The target is a virion protein.

Target sequence: MVELGYFSKTWVVDVTAASDVFANPGNGQTFMLRADRKIHIARSVDNNAEATTGDCLLLADEPASFAMEVGGSIAFILADGETDGKIFITQVN

Starting nanobody, numbered sequentially along the chain: QVQLVESGGGLVQAGGSLRLSCVVSGSTIDNYNIGWYRQAPGKQRELVAAIYVLGAINYVDSVKGRFTISKDNAKKTVYLQMNSLKPEDTADYFCNLNSLIGRRLNVWGQGTQVTVSS

In silico complex, binder last:
Amino acid sequence: MVELGYFSKTWVVDVTAASDVFANPGNGQTFMLRADRKIHIARSVDNNAEATTGDCLLLADEPASFAMEVGGSIAFILADGETDGKIFITQVN
Amino acid sequence: QVQLVESGGGLVQAGGSLRLSCVVSGSTIDNYNIGWYRQAPGKQRELVAAIYVLGAINYVDSVKGRFTISKDNAKKTVYLQMNSLKPEDTADYFCNLNSLIGRRLNVWGQGTQVTVSS
């Protein structure tokens, strides 16, 4: 992308050693995620995403873009050895 | 404690109409993805219609143009207007509130039966 997209809204979500989820809030299909801890993430086409420590690793403060289907979700869980932290999810239009 | 109570189901002839209601207690509904799902005997529960937090509305293809989802935030009520009903619409219909964030809740109602006779 030559220009930045529109940033509609950012959600701030707790991340812990238990898998948790962020559901697609609307028509937006592209999101940008940053965590202040090392985490694992997994996506699902429905609202039942589950993350395990075998899933994709995202390093602390390393932004990632991802797509969600309408009705989909992304799950997240702390990597081993991490303390509770925050995830910042921004809808990019 | 969030509770959902569906009403408005019943027996109707093909081509007829029903309006389902889902009254929510114990929470506002503004910050939930909201949906109507249905489950026919022997089948998996499927999404019928959804209103997302940001206002987008989605329908399964088989009901587009016939069903309309709406909500009234002040009354904490979700509606499904079902027109031009067909026998294949026969199912239990469930209201759902799904939290955007957290393990919190995916809250379901008890369901209301819709039976469409030919």

Every structure and outcome here is a computational prediction, and none has been tested in the laboratory.

## Mutant 1: Asn33Leu

Q: The binder's Asn33, in CDR1, hydrogen-bonds to the backbone of target Asn24. What does Asn33Leu do?

A: Computed binding goes down, and the starting design remains the baseline. The mutant cannot be placed reliably on the target. Leucine is similar in size to asparagine, but its side chain cannot hydrogen-bond, which probably explains the loss.

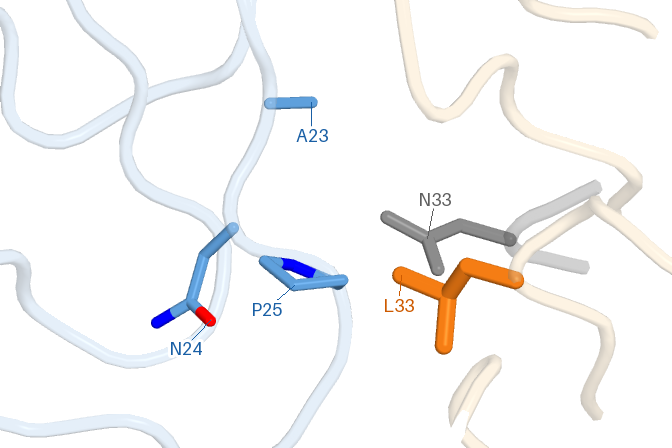
Asn33Leu, with the old side chain in gray, the new one in orange, and target Ala23, Asn24 and Pro25 in blue. These views use one predicted model apiece and draw its polar contacts as dashes; the discussion ignores those that don't recur across predictions.

## Mutant 2: Ile101Leu

Q: In the binder's CDR3, Ile101 rests against target Trp11, Val13 and Phe22. How does Ile101Leu fare?

A: It lowers computed binding and is dropped. No dependable binding arrangement emerges. Both residues are hydrophobic and equal in mass, so this patch may be sensitive to where the side chain branches.

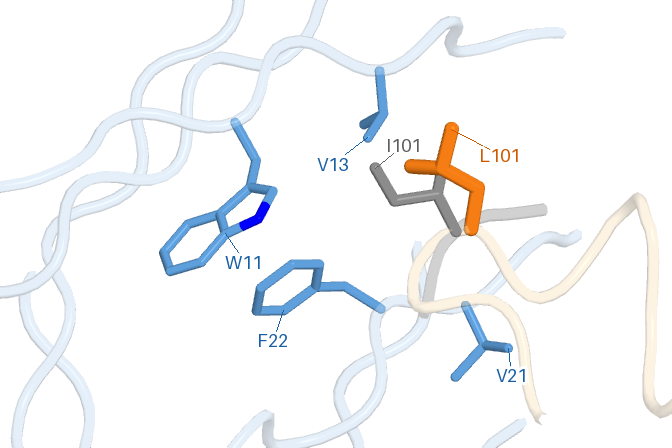
Ile101Leu with target Trp11, Val13, Val21 and Phe22.

## Mutant 3: Tyr52Phe/Leu54Phe

Q: In CDR2, binder Tyr52 contacts target Pro25, Gly26, Val70 and Gly71, while binder Leu54 touches that proline and shares a backbone hydrogen bond with it. What follows from Tyr52Phe/Leu54Phe?

A: Computed binding stays about level, so the baseline is unchanged. Phe52 keeps all but the Gly71 contact, and Phe54 lies against target Lys9, Trp11 and Pro25. Hydrogen bonds appear elsewhere to target Asn27 and Asn47, but binder positions 53 and 54 lose their backbone bonds to Pro25. The gains and losses may cancel.

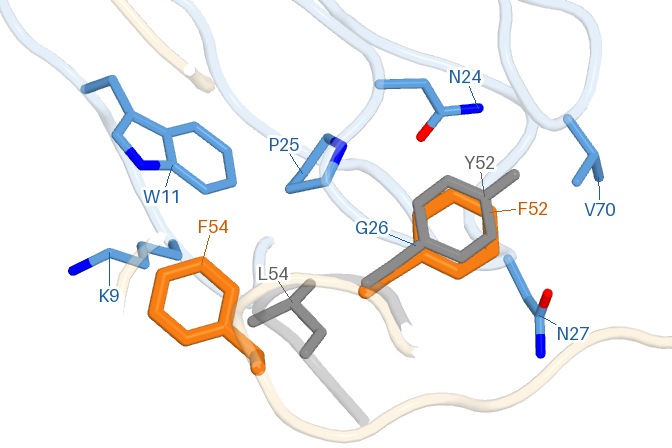
Tyr52Phe/Leu54Phe with target Lys9, Trp11, Pro25, Gly26 and Val70.

## Mutant 4: Asn33Met

Q: Asn33Met puts a flexible side chain where the binder's asparagine bonds to the backbone of target Asn24. What happens?

A: Computed binding falls, the complex becomes uncertain, and Asn33 stays. Like leucine, methionine lacks the amide group, suggesting that this position needs a polar partner for the target's backbone.

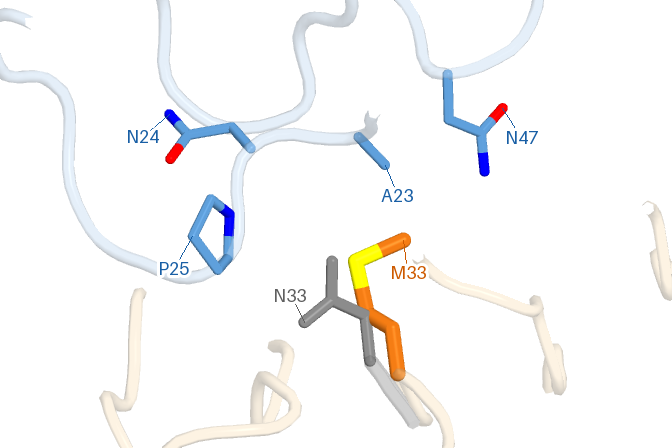
Asn33Met with target Ala23, Asn24, Pro25 and Asn47.

## Mutant 5: Gly102Ala

Q: Gly102 in the binder's CDR3 pairs backbone to backbone with target Val21. What is the effect of Gly102Ala?

A: Computed binding goes down, with no trustworthy placement of the binder, so glycine is retained. An added methyl group may crowd the target strand or restrict the loop shape needed for pairing.

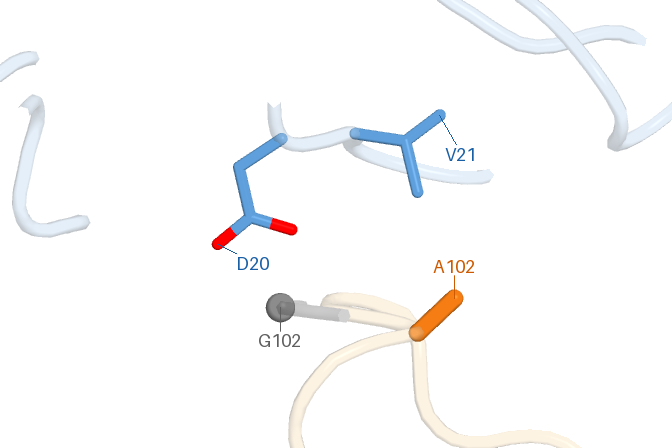
Gly102Ala, overlaid on the baseline's pose, with target Asp20 and Val21.

## Mutant 6: Tyr52Phe

Q: Binder Tyr52 sits against target Pro25, Gly26, Val70 and Gly71. What does Tyr52Phe do alone?

A: Computed binding goes up, and this mutant becomes the baseline. The ring keeps the same partners, while binder Asn96 and Asn106 gain hydrogen bonds to target Asn47, and binder Arg103 to target Asn48. The largely nonpolar patch may suit a ring without a hydroxyl. The comparison also suggests that Leu54Phe offsets this benefit in mutant 3.

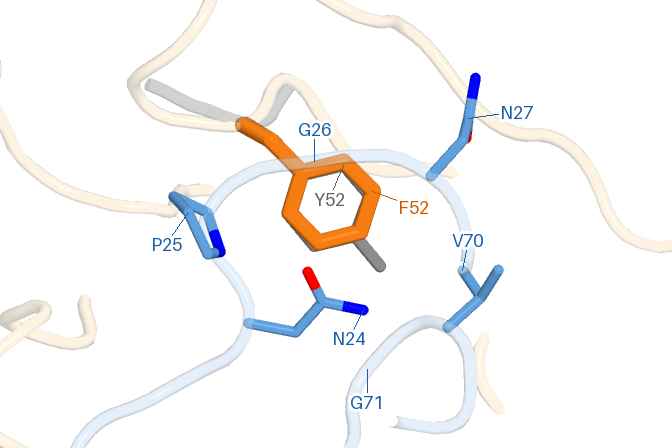
Tyr52Phe with target Pro25, Gly26, Val70 and Gly71.

## Mutant 7: Ile101Glu

Q: In this baseline, binder Ile101 touches target Val13 and Phe22. How does Ile101Glu compare?

A: Computed binding drops sharply, and the mutation is discarded. The binder finds no well-defined position, probably because burying a negative charge against hydrophobic side chains is costly.

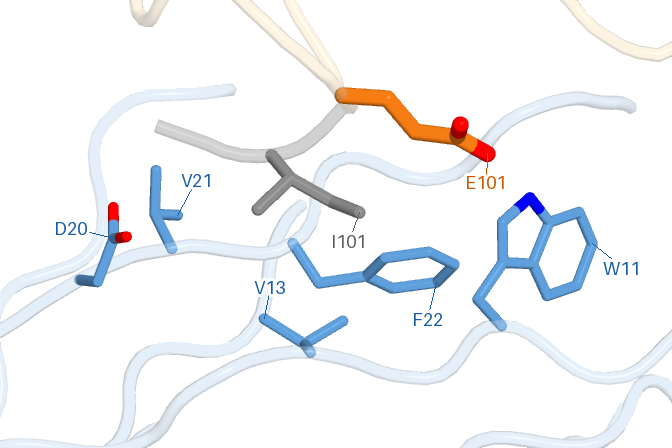
Ile101Glu, overlaid on the baseline's pose, with target Trp11, Val13, Asp20 and Phe22.

## Mutant 8: Asn58Ser

Q: Asn58, in the binder's CDR2, leans on target Val70. What comes of Asn58Ser?

A: Computed binding is essentially unchanged, and the baseline keeps Asn58. The shorter serine only grazes Val70, so this contact appears to contribute little.

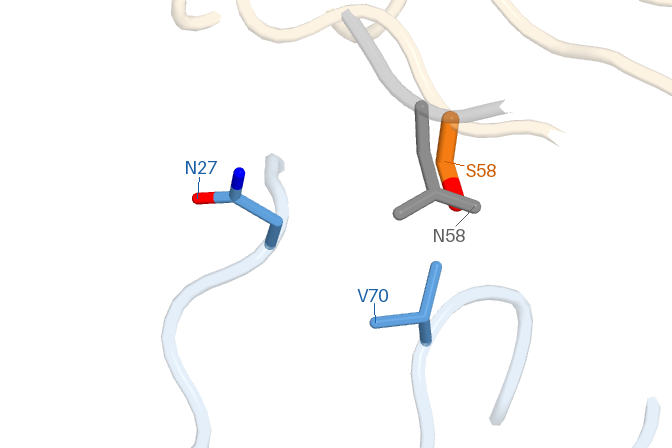
Asn58Ser with target Asn27 and Val70.

## Mutant 9: Gly102Glu

Q: Gly102Glu replaces the binder glycine whose backbone hydrogen-bonds with target Val21. What is the result?

A: There is a large fall in computed binding and no reliable complex, so Gly102 stays. Since alanine also does worse, there may be little room for any side chain. Repulsion from nearby target Asp20 could add to glutamate's penalty.

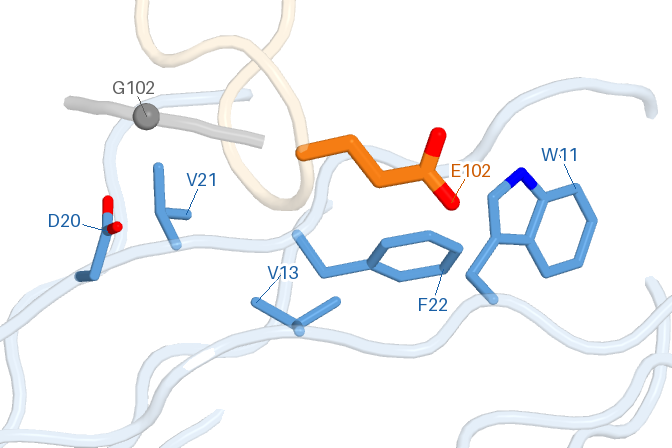
Gly102Glu, overlaid on the baseline's pose, with target Asp20, Val21 and Phe22.

## Mutant 10: Asn98Ser

Q: The binder's CDR3 residue Asn98 contacts target Asn47. What does Asn98Ser change?

A: Computed binding goes down, and serine is not adopted. It scarcely reaches Asn47, which suggests that side-chain length matters here.

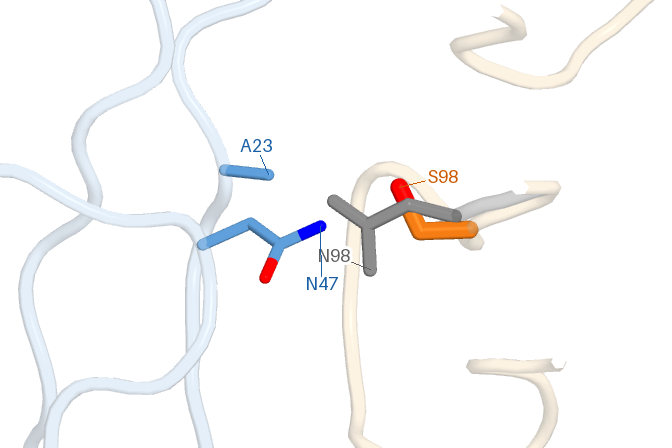
Asn98Ser with target Ala23 and Asn47.

## Mutant 11: Ala56Leu/Asn106Leu

Q: Binder Ala56, in CDR2, touches target Asn27, and binder Asn106, in CDR3, hydrogen-bonds to target Asn47. How does Ala56Leu/Asn106Leu turn out?

A: Computed binding falls steeply, and neither mutation is kept. The binding geometry is unresolved. Leu56 may be too bulky, and Leu106 cannot make the side-chain hydrogen bond, but their effects cannot be separated.

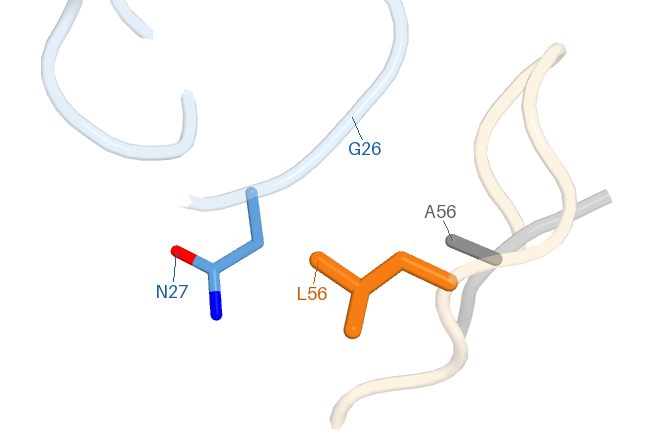
Ala56Leu with target Gly26 and Asn27.

## Mutant 12: Arg103Asn

Q: Arg103, in the binder's CDR3, hydrogen-bonds with target Ser19, Asp20, Asn48 and Ala49, touches Val21 and forms a salt bridge with Glu50. What happens with Arg103Asn?

A: Computed binding goes far down, leaving no convincing docked arrangement, and arginine remains. Short, neutral asparagine cannot form the salt bridge and probably cannot span these target loops.

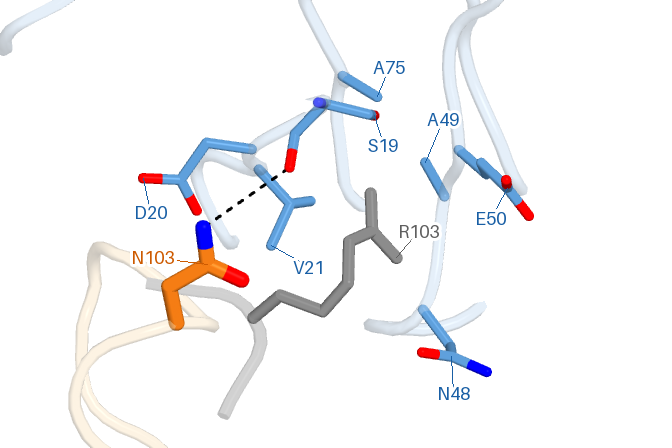
Arg103Asn with target Ser19, Asp20, Val21, Asn48, Ala49 and Glu50.

## Mutant 13: Asn98Arg/Leu100Pro

Q: In CDR3, binder Asn98 contacts target Asn47, while binder Leu100 touches target Trp11 and Pro25 and pairs with the backbone of Ala23. What does Asn98Arg/Leu100Pro do?

A: The pair raises computed binding and becomes the baseline. Arg98 lies against target Ala23 and Asn47, hydrogen-bonding to the Asn47 backbone and to Asn48. Pro100 keeps the Ala23 bond and Pro25 contact but loses Trp11. Elsewhere, the binder's framework Leu47 meets target Val70, and binder Leu54 meets target Gly26 and Gln29. Arginine's reach is a plausible contributor, though neither mutation is tested alone.

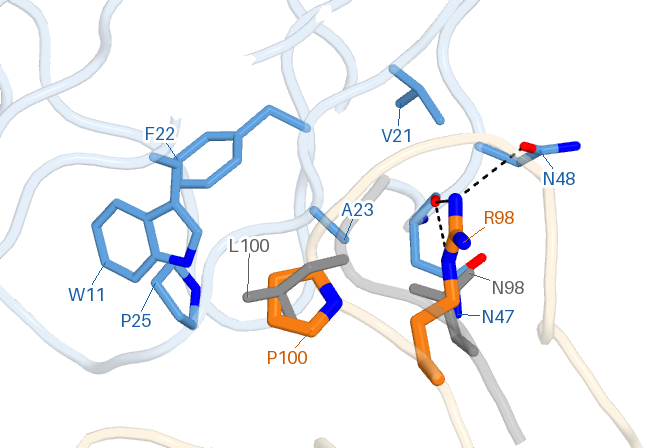
Asn98Arg/Leu100Pro with target Trp11, Ala23, Pro25, Asn47 and Asn48.

## Mutant 14: Pro100Val

Q: Binder Pro100 touches target Pro25 and shares a backbone hydrogen bond with target Ala23. How does Pro100Val fare?

A: Computed binding rises, and valine joins the baseline. Val100 keeps those interactions and adds target Trp11 and Phe22, although binder Arg103 loses its backbone hydrogen bond to target Asp20. The branched side chain probably fills this aromatic patch better than proline does.

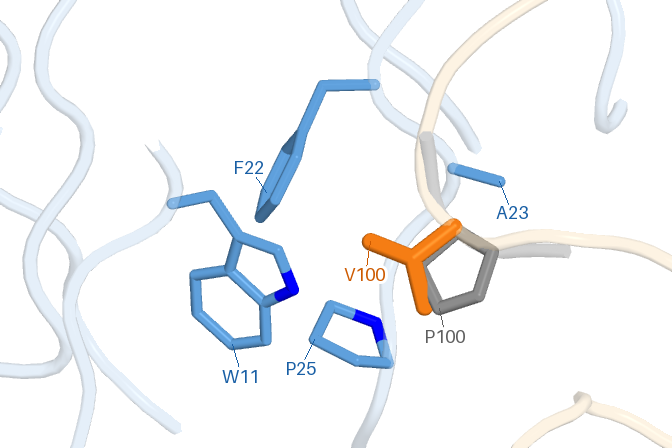
Pro100Val with target Trp11, Phe22, Ala23 and Pro25.

## Mutant 15: Leu54Phe/Ile101Met

Q: Binder Leu54 contacts target Pro25, Gly26, Gln29 and Gln91, with a backbone bond to Pro25. Binder Ile101 contacts target Trp11, Val13 and Phe22. What follows from Leu54Phe/Ile101Met?

A: Computed binding goes down by a wide margin, so the baseline stands. Phe54 gains target Lys9 and Trp11 but loses Gly26, Gln29 and, as in mutant 3, the backbone bond. Met101 keeps isoleucine's partners. The lost bond, a poorer fit by methionine, or both could be responsible.

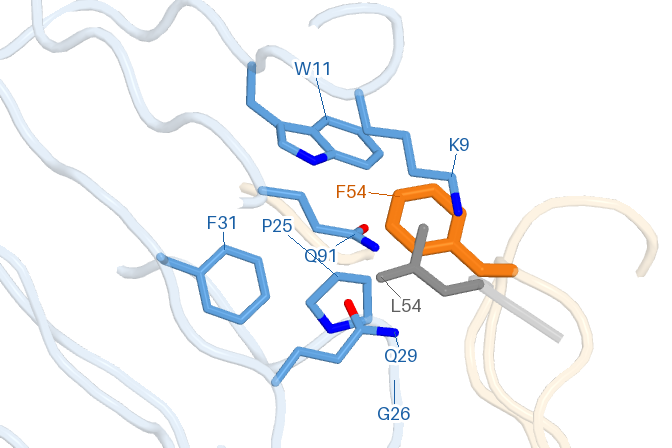
Leu54Phe with target Lys9, Trp11, Pro25, Gly26, Gln29 and Gln91.

## Mutant 16: Leu105Ile

Q: Leu105, in the binder's CDR3, makes no consistent contact with the target. What is the effect of Leu105Ile?

A: Computed binding goes up, and the mutation is kept. Ile105 has no lasting target partner either, so contacts do not explain the gain. An effect on loop shape is one possibility.

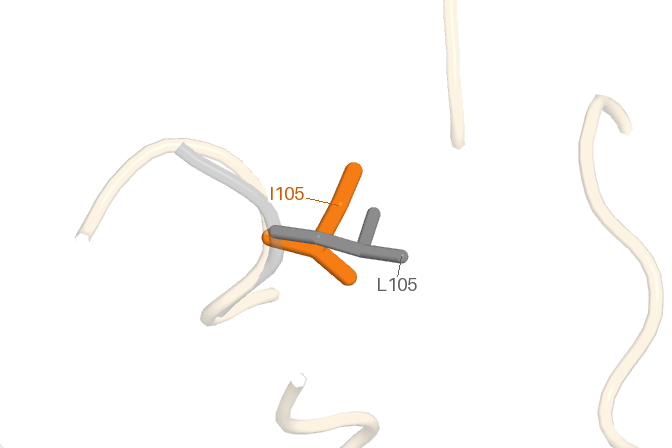
Leu105Ile, with no target residue near enough to be drawn.

## What the target wants

The best design overall carries Tyr52Phe/Asn98Arg/Leu100Val/Leu105Ile. Its computed binding is far above that of the starting design, and its interface is predicted with confidence.

Its sequence: QVQLVESGGGLVQAGGSLRLSCVVSGSTIDNYNIGWYRQAPGKQRELVAAIFVLGAINYVDSVKGRFTISKDNAKKTVYLQMNSLKPEDTADYFCNLRSVIGRRINVWGQGTQVTVSS

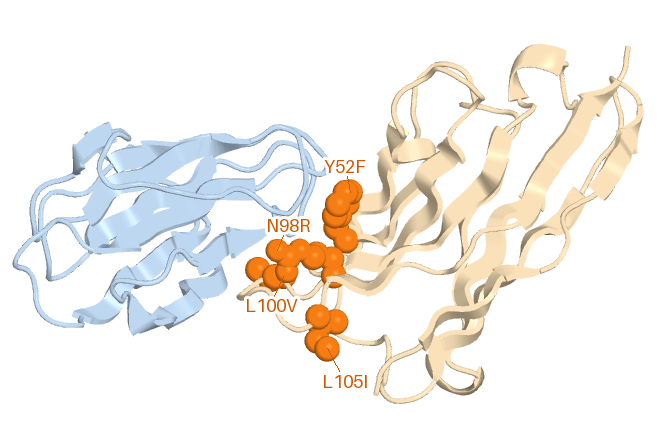
The whole final complex, with the target in pale blue, the binder in pale orange, and side chains that differ from the start as orange spheres.

The predictions favor a CDR3 that pairs its backbone with target Val21 and Ala23, with glycine at binder position 102. They favor branched hydrophobic side chains, Val100 and Ile101, over the target patch formed by Trp11, Val13 and Phe22. The target loop from Asn47 to Glu50 suits polar partners, supplied by binder Arg98, Arg103, Asn96 and Asn106. Isoleucine is preferred at binder position 105, apparently indirectly.

Around target Pro25 and Val70, the predictions favor the nonpolar ring of binder Phe52, with binder Val53 and Leu54 keeping their backbone bonds to Pro25 and binder Asn33 bonding to target Asn24.

On the binder, they argue against glutamate at 101 or 102, nonpolar replacements at 33, shorter side chains at 98 or 103, and probably phenylalanine at 54. Even changes as small as Ile101Leu and Gly102Ala lower predicted binding.